Target, a bacterial ChrR-like cupin domain-containing protein: MTENNVEHQDQLVGRYVQMDEQDWVPFPDALCDGPITWKLLNVSPEMGAWTAIFDCPEGSSFNAHIHIGPGEYFLTKGKMSVRGGDDRGGATAVAPGYGYEPCNARHDQTYFHEDSEFYMTFLGPLNFIDPDGNTIALVTWQEVQGAWEAS

Starting binder, a nanobody (VHH): EVQLVESGGGLVQPGGSLRLSCAASGFTFRLKNMYWVRQAPGKGLEWVATINGYGTLTYYVDSVKGRFTISRDNAKKSLYLQMNSLRAEDTAVYYCARYVAGTSGPRTIEQAFGYRGQGTLVTVSS

This is the structural model for those sequences.
């Protein structure tokens, strides 16, 4: 038996985060429009997953992207259009609300109609795209962890 | 540096139309939301419309829905606002705007739309 198989279990550690003891950090300008801030709550390399909470001012948005893995979110405050809103096959989410983003869900934009806050677990990478659907940036748990630590 | 230059304002009668233009430079235009905001005499800034970088998604304040159309031409780095069925309450200085990059904490609408031009005056009166 190799050390890799056994010692991966030694790396699994529970995590508690007290929200008021962690500061909001600017989200990378290349991935959004407007002053979105976030808190990284957990990174799970064994699942390729990460969990964050986002504070998104009215009029801000996340740039075009595809969810390679699924995600689940809970909108605690505000109002957002996902996947172009109801008219484009997406949704308009109003707090409080739960949403599920399936694999390969494409967002030409996620737009915030009010000051909004949501919690989300991402079970795989985000593929940020240009207008033609070509990859601009692939954001995995590694990129997310690196961006948080650099902040 | 970001530069935004608005034009196309003027005096128009109620029910009339105007088309505002904005020339943008100093950033990758096709990658950013563009906004129109306005300031009526003696009032604060009011958000009017948003268009995404592709130009495929638009959003409007309720008071202008069905009357105003935001559009963009990414090849010309230009933003437009077609205003139809103008009303006296549409009288304002109109600004082409871009959101300020991410900083934490509360902000006013003036701080949020810190990238805006000199504005173009639209006066709707008989």
């Amino acid at each position: 038996m190799t050390e890799n198989n056994v010692e991966h279990q030694d790396q699994l550690v529970g995590r508690y985060v007290q929200m008021d003891e962690q500061d909001w950090v600017p989200f990378p300008d290349a991935l959004c429009d407007g002053p979105i801030t976030w808190k990284l709550l957990n990174v799970s390399p064994e699942m390729g997953a990460w969990t964050a909470i986002f504070d998104c001012p009215e009029g801000s948005s996340f740039n075009a992207h595809i969810h390679i893995g699924p995600g689940e979110y809970f909108l605690t405050k505000g109002k957002m259009s996902v996947r172009g809103g109801d008219d484009r096959g997406g949704a308009t989410a109003v707090a409080p609300g739960y949403g599920y983003e399936p694999c390969n869900a494409r967002h030409d934009q996620t737009y915030f109609h009010e000051d909004s806050e949501f919690y989300m677990t991402f079970l795989g990478p985000l593929n940020f795209i240009d207008p033609d659907g070509n990859t601009i940036a692939l954001v995995t748990w590694q990129e997310v962890q690196g961006a948080w630590e650099a902040s | 540096e970001v530069q935004l230059v608005e034009s196309g304002g003027g005096l128009v009668q109620p029910g009339g139309s105007l088309r505002l233009s904005c020339a943008a430079s100093g950033f990758t235009f096709r990658l950013k939301n563009m906004y129109w905001v306005r300031q009526a005499p003696g009032k604060g800034l009011e958000w009017v419309a948003t268009i995404n970088g592709y130009g495929t998604l638009t959003y409007y304040v309720d008071s202008v829905k069905g009357r105003f159309t935001i559009s963009r031409d990414n090849a010309k780095k230009s933003l437009y606002l077609q205003m139809n069925s103008l009303r006296a309450e549409d009288t304002a200085v109109y600004y082409c705007a871009r959101y300020v990059a991410g900083t934490s904490g509360p902000r006013t609408i003036e701080q949020a739309f810190g990238y805006r031009g000199q504005g173009t005056l639209v006066t709707v009166s008989s």

The site consisted mainly of loops and strands of the target. The binder's CDR1 met target Asp29, Asp33, Gly59, Ser61 and Gln109, while CDR2 covered a patch that included target Arg88, Gln109, Tyr111 and His113. CDR3 lay against target Gly34, Pro35, Glu58 and Gly59. Residues are numbered sequentially along each chain, not by an antibody scheme. All structures and outcomes were computed from models of the binding interface, and none was measured. Each mutant was compared with the parent sequence, meaning the best design up to that point, and every change was made in the binder.

The first mutant carried Ala101→Pro in CDR3, where the alanine had only grazed target Asp29 and Pro35. It came out ahead in the prediction and became the parent sequence. The proline made just a marginal contact with Asp29, so the contacts did not explain the gain. Its ring may have restricted the loop to a shape suited to the site.

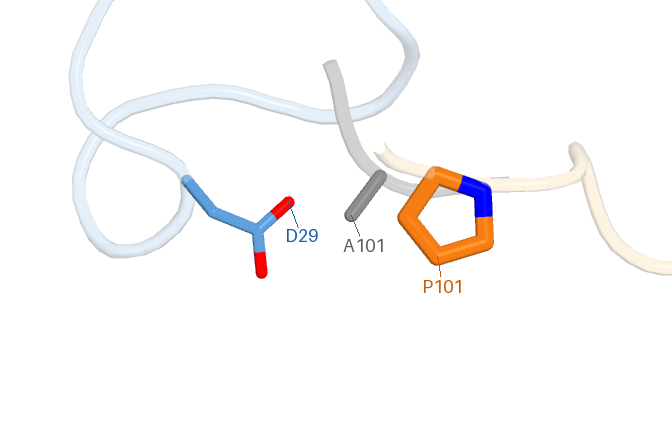
Ala101→Pro beside target Asp29, with the old side chain in gray, the new one in orange and the target in blue. In every panel, a dashed line is a polar contact in that particular model; the description keeps to bonds found in a majority of the models.

Gly102→Ala added a methyl group at the next CDR3 position, where glycine had brushed target Pro35. The modelled interaction was essentially unchanged, and glycine was retained. The alanine rested against target Pro26 and Pro35, which suggested that there was room for a small side chain but little to gain from one.

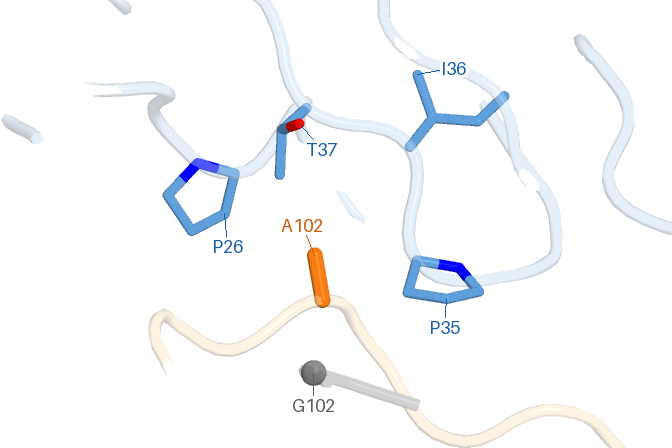
Gly102→Ala with target Pro26, Pro35, Ile36 and Thr37.

In CDR2, Tyr59→Asn replaced a residue that lay against target Tyr111 and His113 and hydrogen-bonded to target Gln109. This mutant fell far behind in the prediction and was set aside. It could not be placed on the target with confidence, so no new contacts could be assigned. A short amide probably could not cover the aromatic patch as the ring had.

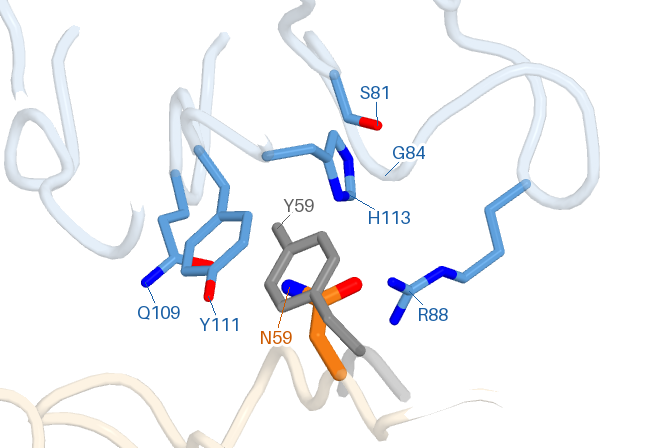
Tyr59→Asn among target residues including Ser81, Gln109, Tyr111 and His113.

Ala112→Arg altered a CDR3 residue that had made no consistent contact with the target. The modelled interaction got stronger, and the change was carried forward. The arginine formed a salt bridge with target Glu58. Its length and positive charge apparently let it engage a carboxylate beyond the reach of alanine.

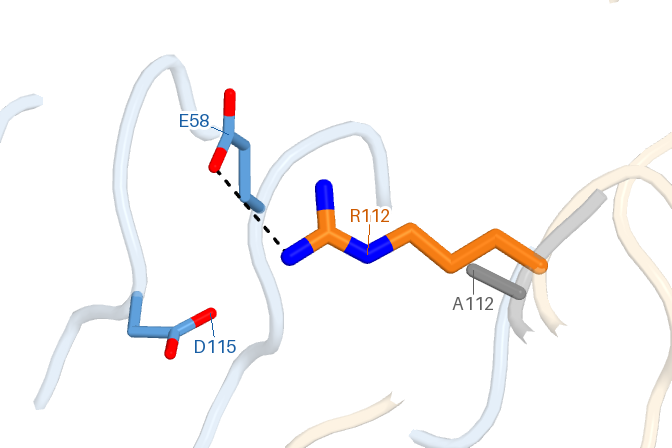
Ala112→Arg with target Glu58 and Asp115.

Tyr99→Lys changed the CDR3 residue that sat on target Gly34, Pro35, Gly59 and Ser60 and hydrogen-bonded to the backbone of target Glu58. The modelled interaction became much weaker, and the parent sequence stood. No reliable binding arrangement emerged. This surface is largely backbone and small uncharged residues, and burying a charged amine against it was probably costly.

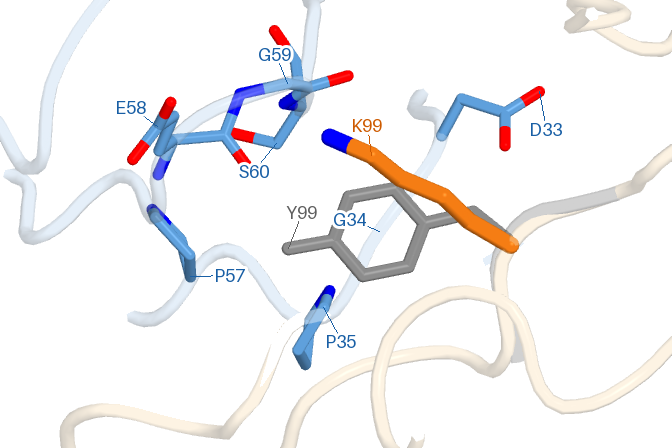
Tyr99→Lys laid onto the parent's pose, with target Asp33 to Pro35 and Pro57 to Ser60.

Further along CDR3, Ser104→Thr added a methyl branch to a serine that touched target Thr37. The mutant came out about level with the parent sequence in the prediction and was not adopted. The threonine leaned on target Trp24 instead, apparently exchanging one modest contact for another of similar value.

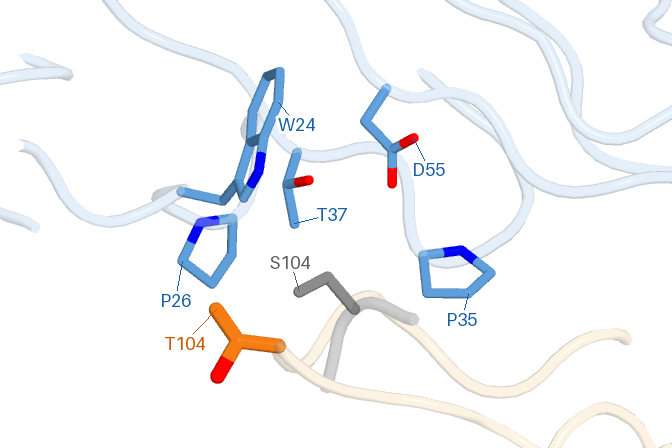
Ser104→Thr with target Trp24, Pro26, Pro35, Thr37 and Asp55.

Leu57→Ser shortened a CDR2 side chain that had nestled against target Gly84, Arg88, Asp108 and Gln109. The prediction hardly moved, and leucine stayed. The serine only skimmed Gly84, Arg88 and Gln109. Binder Tyr59 gained contact with target Ser81 but lost its hydrogen bond to Gln109, and binder Ser104 left target Thr37. The leucine's packing therefore seemed to contribute less than its extent implied.

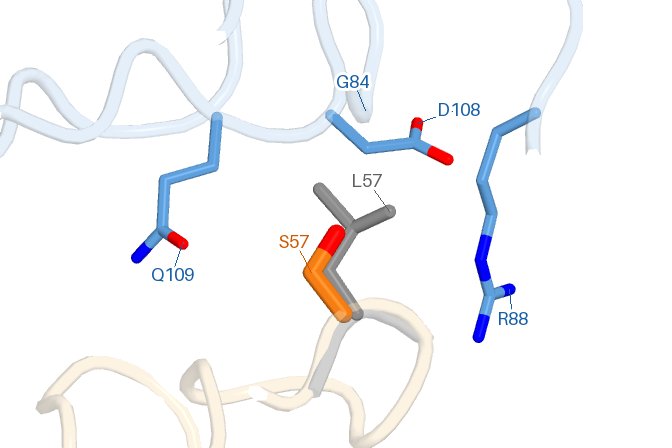
Leu57→Ser with target Gly84, Arg88, Asp108 and Gln109.

Leu57→Pro placed a ring at the same position, in place of the leucine packed against target Gly84, Arg88, Asp108 and Gln109. This mutant came out behind in the prediction and was dropped. Proline still touched Gly84 and Gln109, and binder Asn52 gained contact with Gln109 and a hydrogen bond to the Asp108 backbone. Binder Tyr59 shifted its contacts as in the serine mutant. Since serine had been tolerated, the penalty more likely arose from proline's constraint on the backbone than from the loss of leucine.

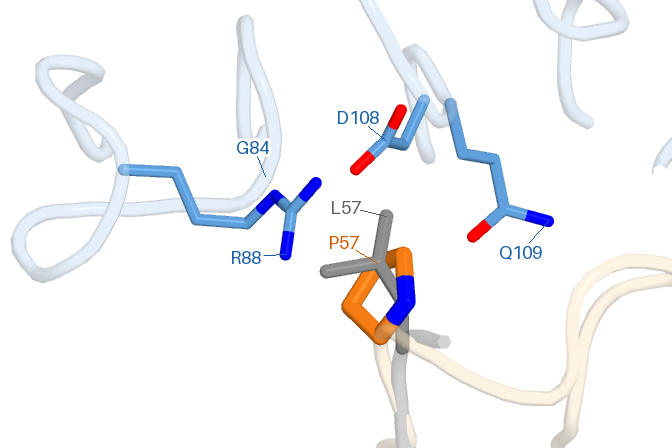
Leu57→Pro with target Gly84, Arg88, Asp108 and Gln109.

Ile109→Arg introduced a positive charge at a CDR3 position with no persistent target contact. The modelled interaction was about as strong as before, so isoleucine was kept. The arginine formed a salt bridge with target Glu58, against which binder Tyr99 now also packed, while binder Lys32 lost a hydrogen bond to the backbone of target Asp29. With binder Arg112 already paired to Glu58, a further positive partner may have had little to add.

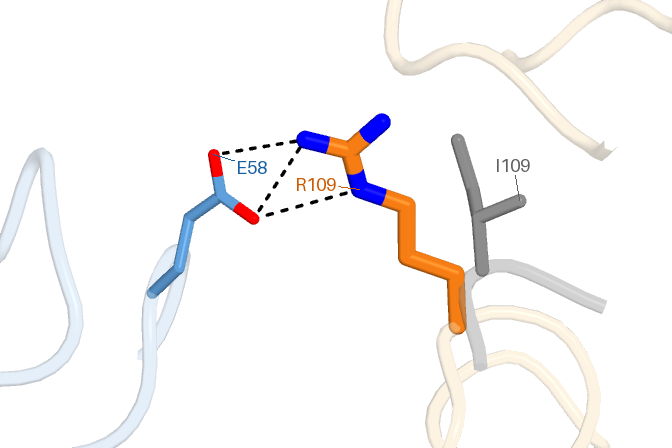
Ile109→Arg beside target Glu58.

Pro101→Trp put a large aromatic group into CDR3 where proline had lightly touched target Asp29. The modelled interaction got weaker, and proline remained. The tryptophan spread over target Pro26, Asp29, Cys32 and Gly34, and the hydrogen bond from binder Lys32 to the Asp29 backbone disappeared. Together with the alanine result, this suggested that loop shape mattered more here than the amount of surface covered.

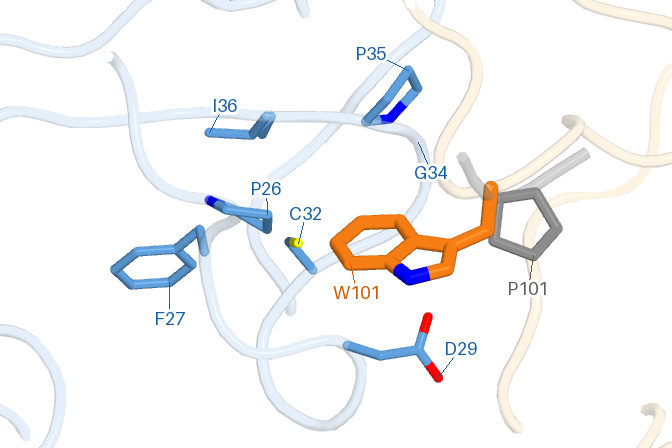
Pro101→Trp among target residues including Pro26, Asp29, Cys32 and Gly34.

Tyr59→Phe removed only the hydroxyl from the CDR2 tyrosine that bonded to target Gln109 and lay on target Tyr111 and His113. The prediction put this mutant behind the parent sequence, which was retained. Phenylalanine packed against target Ser81, Tyr111 and His113 but could not form the hydrogen bond. The loss was smaller than with asparagine, implying that both ring and hydroxyl contributed. The bond itself may not be the whole explanation, because Leu57→Ser had lost it without evident cost.

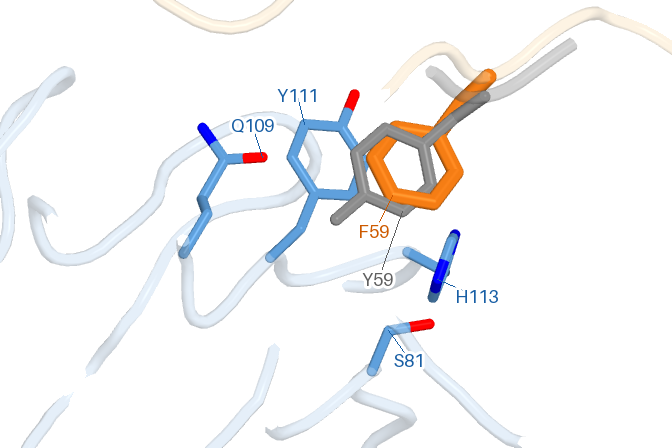
Tyr59→Phe with target Ser81, Gln109, Tyr111 and His113.

Arg112→His exchanged the CDR3 residue that was salt-bridged to target Glu58. The modelled interaction weakened sharply, and arginine was kept. Histidine settled against target Pro35 and Pro57 without a salt bridge, and binder Ser104 lost contact with target Thr37. Being shorter and mostly uncharged at neutral pH, histidine was probably a poor substitute for arginine opposite an acidic residue.

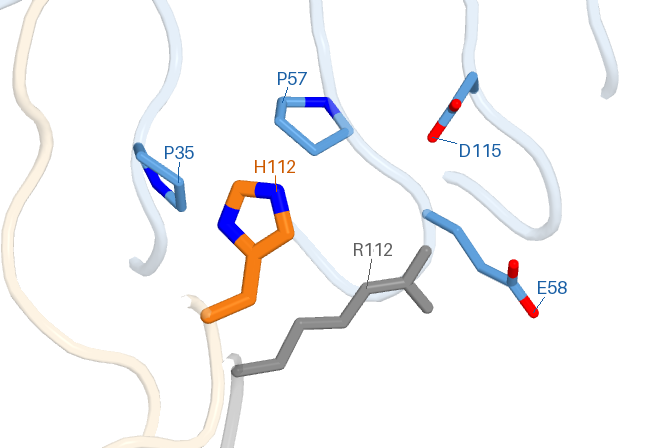
Arg112→His with target Pro35, Pro57, Glu58 and Asp115.

In CDR1, Asn33→Arg replaced a residue that hydrogen-bonded to target Ser61 and Gln109, and that both touched target Asp33 and made a backbone hydrogen bond to it. The mutant came out far behind in the prediction and was discarded. Its position on the target was too uncertain for contacts to be read. The long arginine probably did not fit a space where a compact amide had satisfied closely spaced polar partners, even with an aspartate nearby.

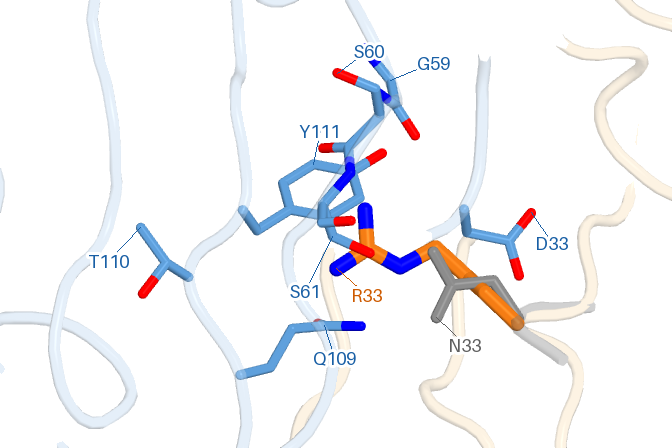
Asn33→Arg laid onto the parent's pose, with target residues including Asp33, Ser61 and Gln109.

Tyr59→Gln substituted a flexible amide for the CDR2 ring that contacted target Gln109, Tyr111 and His113. A much weaker modelled interaction resulted, and tyrosine stayed. The model gave no dependable placement for this mutant. Glutamine reaches further than asparagine and can also form hydrogen bonds, so the similar outcomes pointed to aromatic packing as the main requirement here.

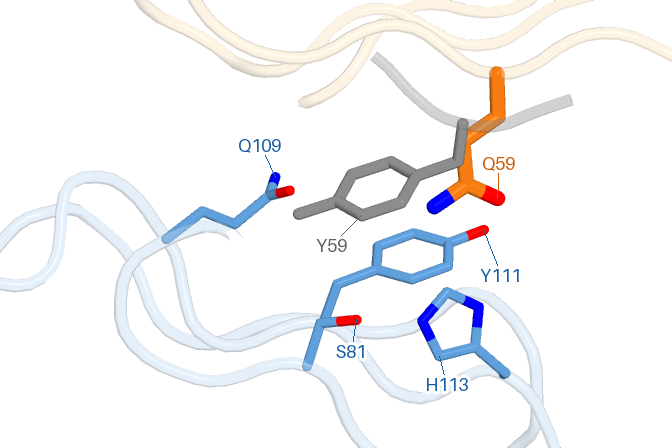
Tyr59→Gln with target Ser81, Gln109, Tyr111 and His113.

Tyr99→Leu put an aliphatic side chain in CDR3 where tyrosine had covered target Gly34, Pro35, Gly59 and Ser60 and bonded to the backbone of target Glu58. The mutant came out ahead in the prediction and became the parent sequence. Leucine covered the same residues, binder Arg112 now hydrogen-bonded to the Glu58 backbone, and binder Tyr35 gained packing against Gly59. Binder Lys32 lost its bond to the backbone of target Asp29, and binder Tyr54 and Ser104 lost contact with target Asp130 and Thr37, respectively. Taken with the lysine result, this suggested a preference for a nonpolar side chain, with the smaller leucine perhaps letting Arg112 approach more closely.

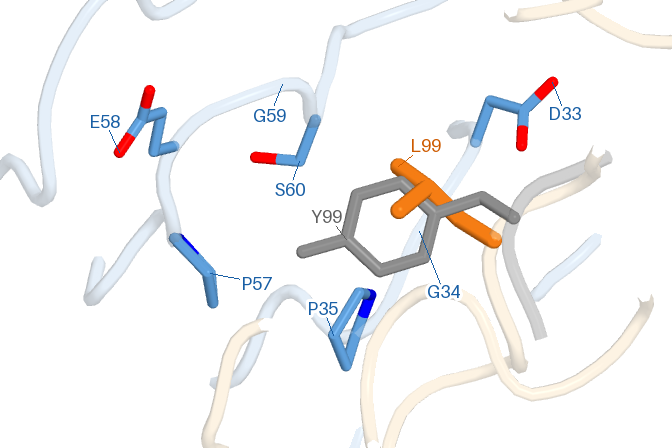
Tyr99→Leu with target Asp33 to Pro35 and Pro57 to Ser60.

Gly102→Arg added a long, charged side chain where the CDR3 glycine lay just within reach of target Pro26, Gly34, Pro35 and Ile36. The modelled interaction got weaker, and the change was not kept. The arginine packed against target Pro26 and Asp29 and formed a salt bridge with the latter. However, binder Lys32 lost its own salt bridge to Asp29, and binder Arg112 lost its bond to the backbone of target Glu58. Unlike the small alanine, arginine appeared to gain its contacts at the expense of existing ones.

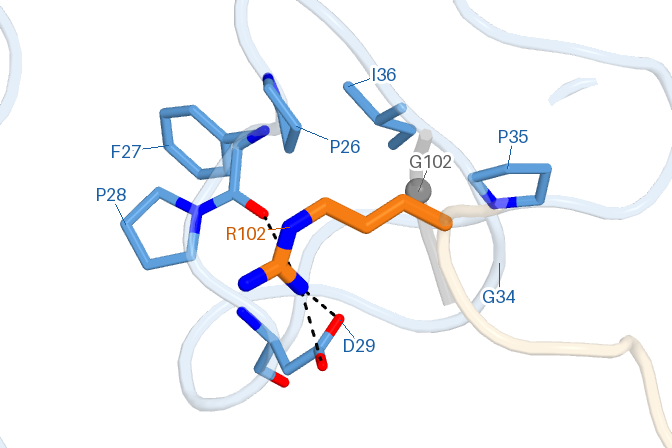
Gly102→Arg with target Pro26 to Asp29 and Gly34 to Ile36.

Arg107→Trp changed a CDR3 residue that rested on target Pro35. This mutant finished behind in the prediction, leaving the parent sequence in place. Tryptophan rested on the same proline and found no new partner, while binder Arg112 lost its hydrogen bond to the backbone of target Glu58. The rigid indole may have disturbed a loop arrangement that the flexible arginine allowed.

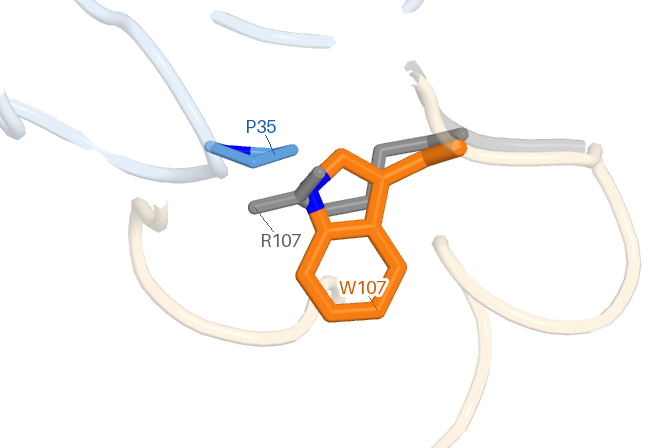
Arg107→Trp beside target Pro35.

The best design overall combined Ala101→Pro, Ala112→Arg and Tyr99→Leu, all in CDR3. It came out far ahead of the starting binder in the prediction, and its interface was modelled with confidence.

Its sequence was: EVQLVESGGGLVQPGGSLRLSCAASGFTFRLKNMYWVRQAPGKGLEWVATINGYGTLTYYVDSVKGRFTISRDNAKKSLYLQMNSLRAEDTAVYYCARLVPGTSGPRTIEQRFGYRGQGTLVTVSS

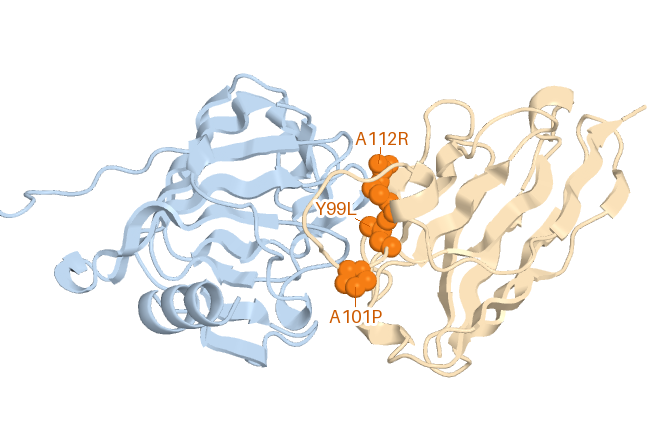
The whole final complex, with the target in pale blue, the binder in pale orange and the side chains that differ from the start as orange spheres.

Overall, the predictions favored an interface carried by binder positions 33, 59, 99 and 112. Position 33 suited a compact asparagine, bonded to target Asp33, Ser61 and Gln109. Position 59 needed an aromatic ring against target Tyr111 and His113, preferably tyrosine. Position 99 did best with nonpolar leucine on the surface formed by target Gly34, Pro35, Gly59 and Ser60. Position 112 favored a long, positive arginine, which in the final model paired with target Glu58 and Asp115. Proline was preferred at binder position 101, probably for loop shape, whereas serine at 57, alanine at 102, threonine at 104 and arginine at 109 made little difference. Binder Lys32, Tyr35, Thr50, Tyr54 and Thr56 also contacted the target but were not varied.

The predictions disfavored arginine at binder position 33, proline at 57, amides at 59, lysine at 99 and histidine at 112, along with the bulky residues tried at 101, 102 and 107. They favored engaging a free acidic residue of the target over competing for one already paired, and side chains that fitted the local surface over those that simply touched more of it.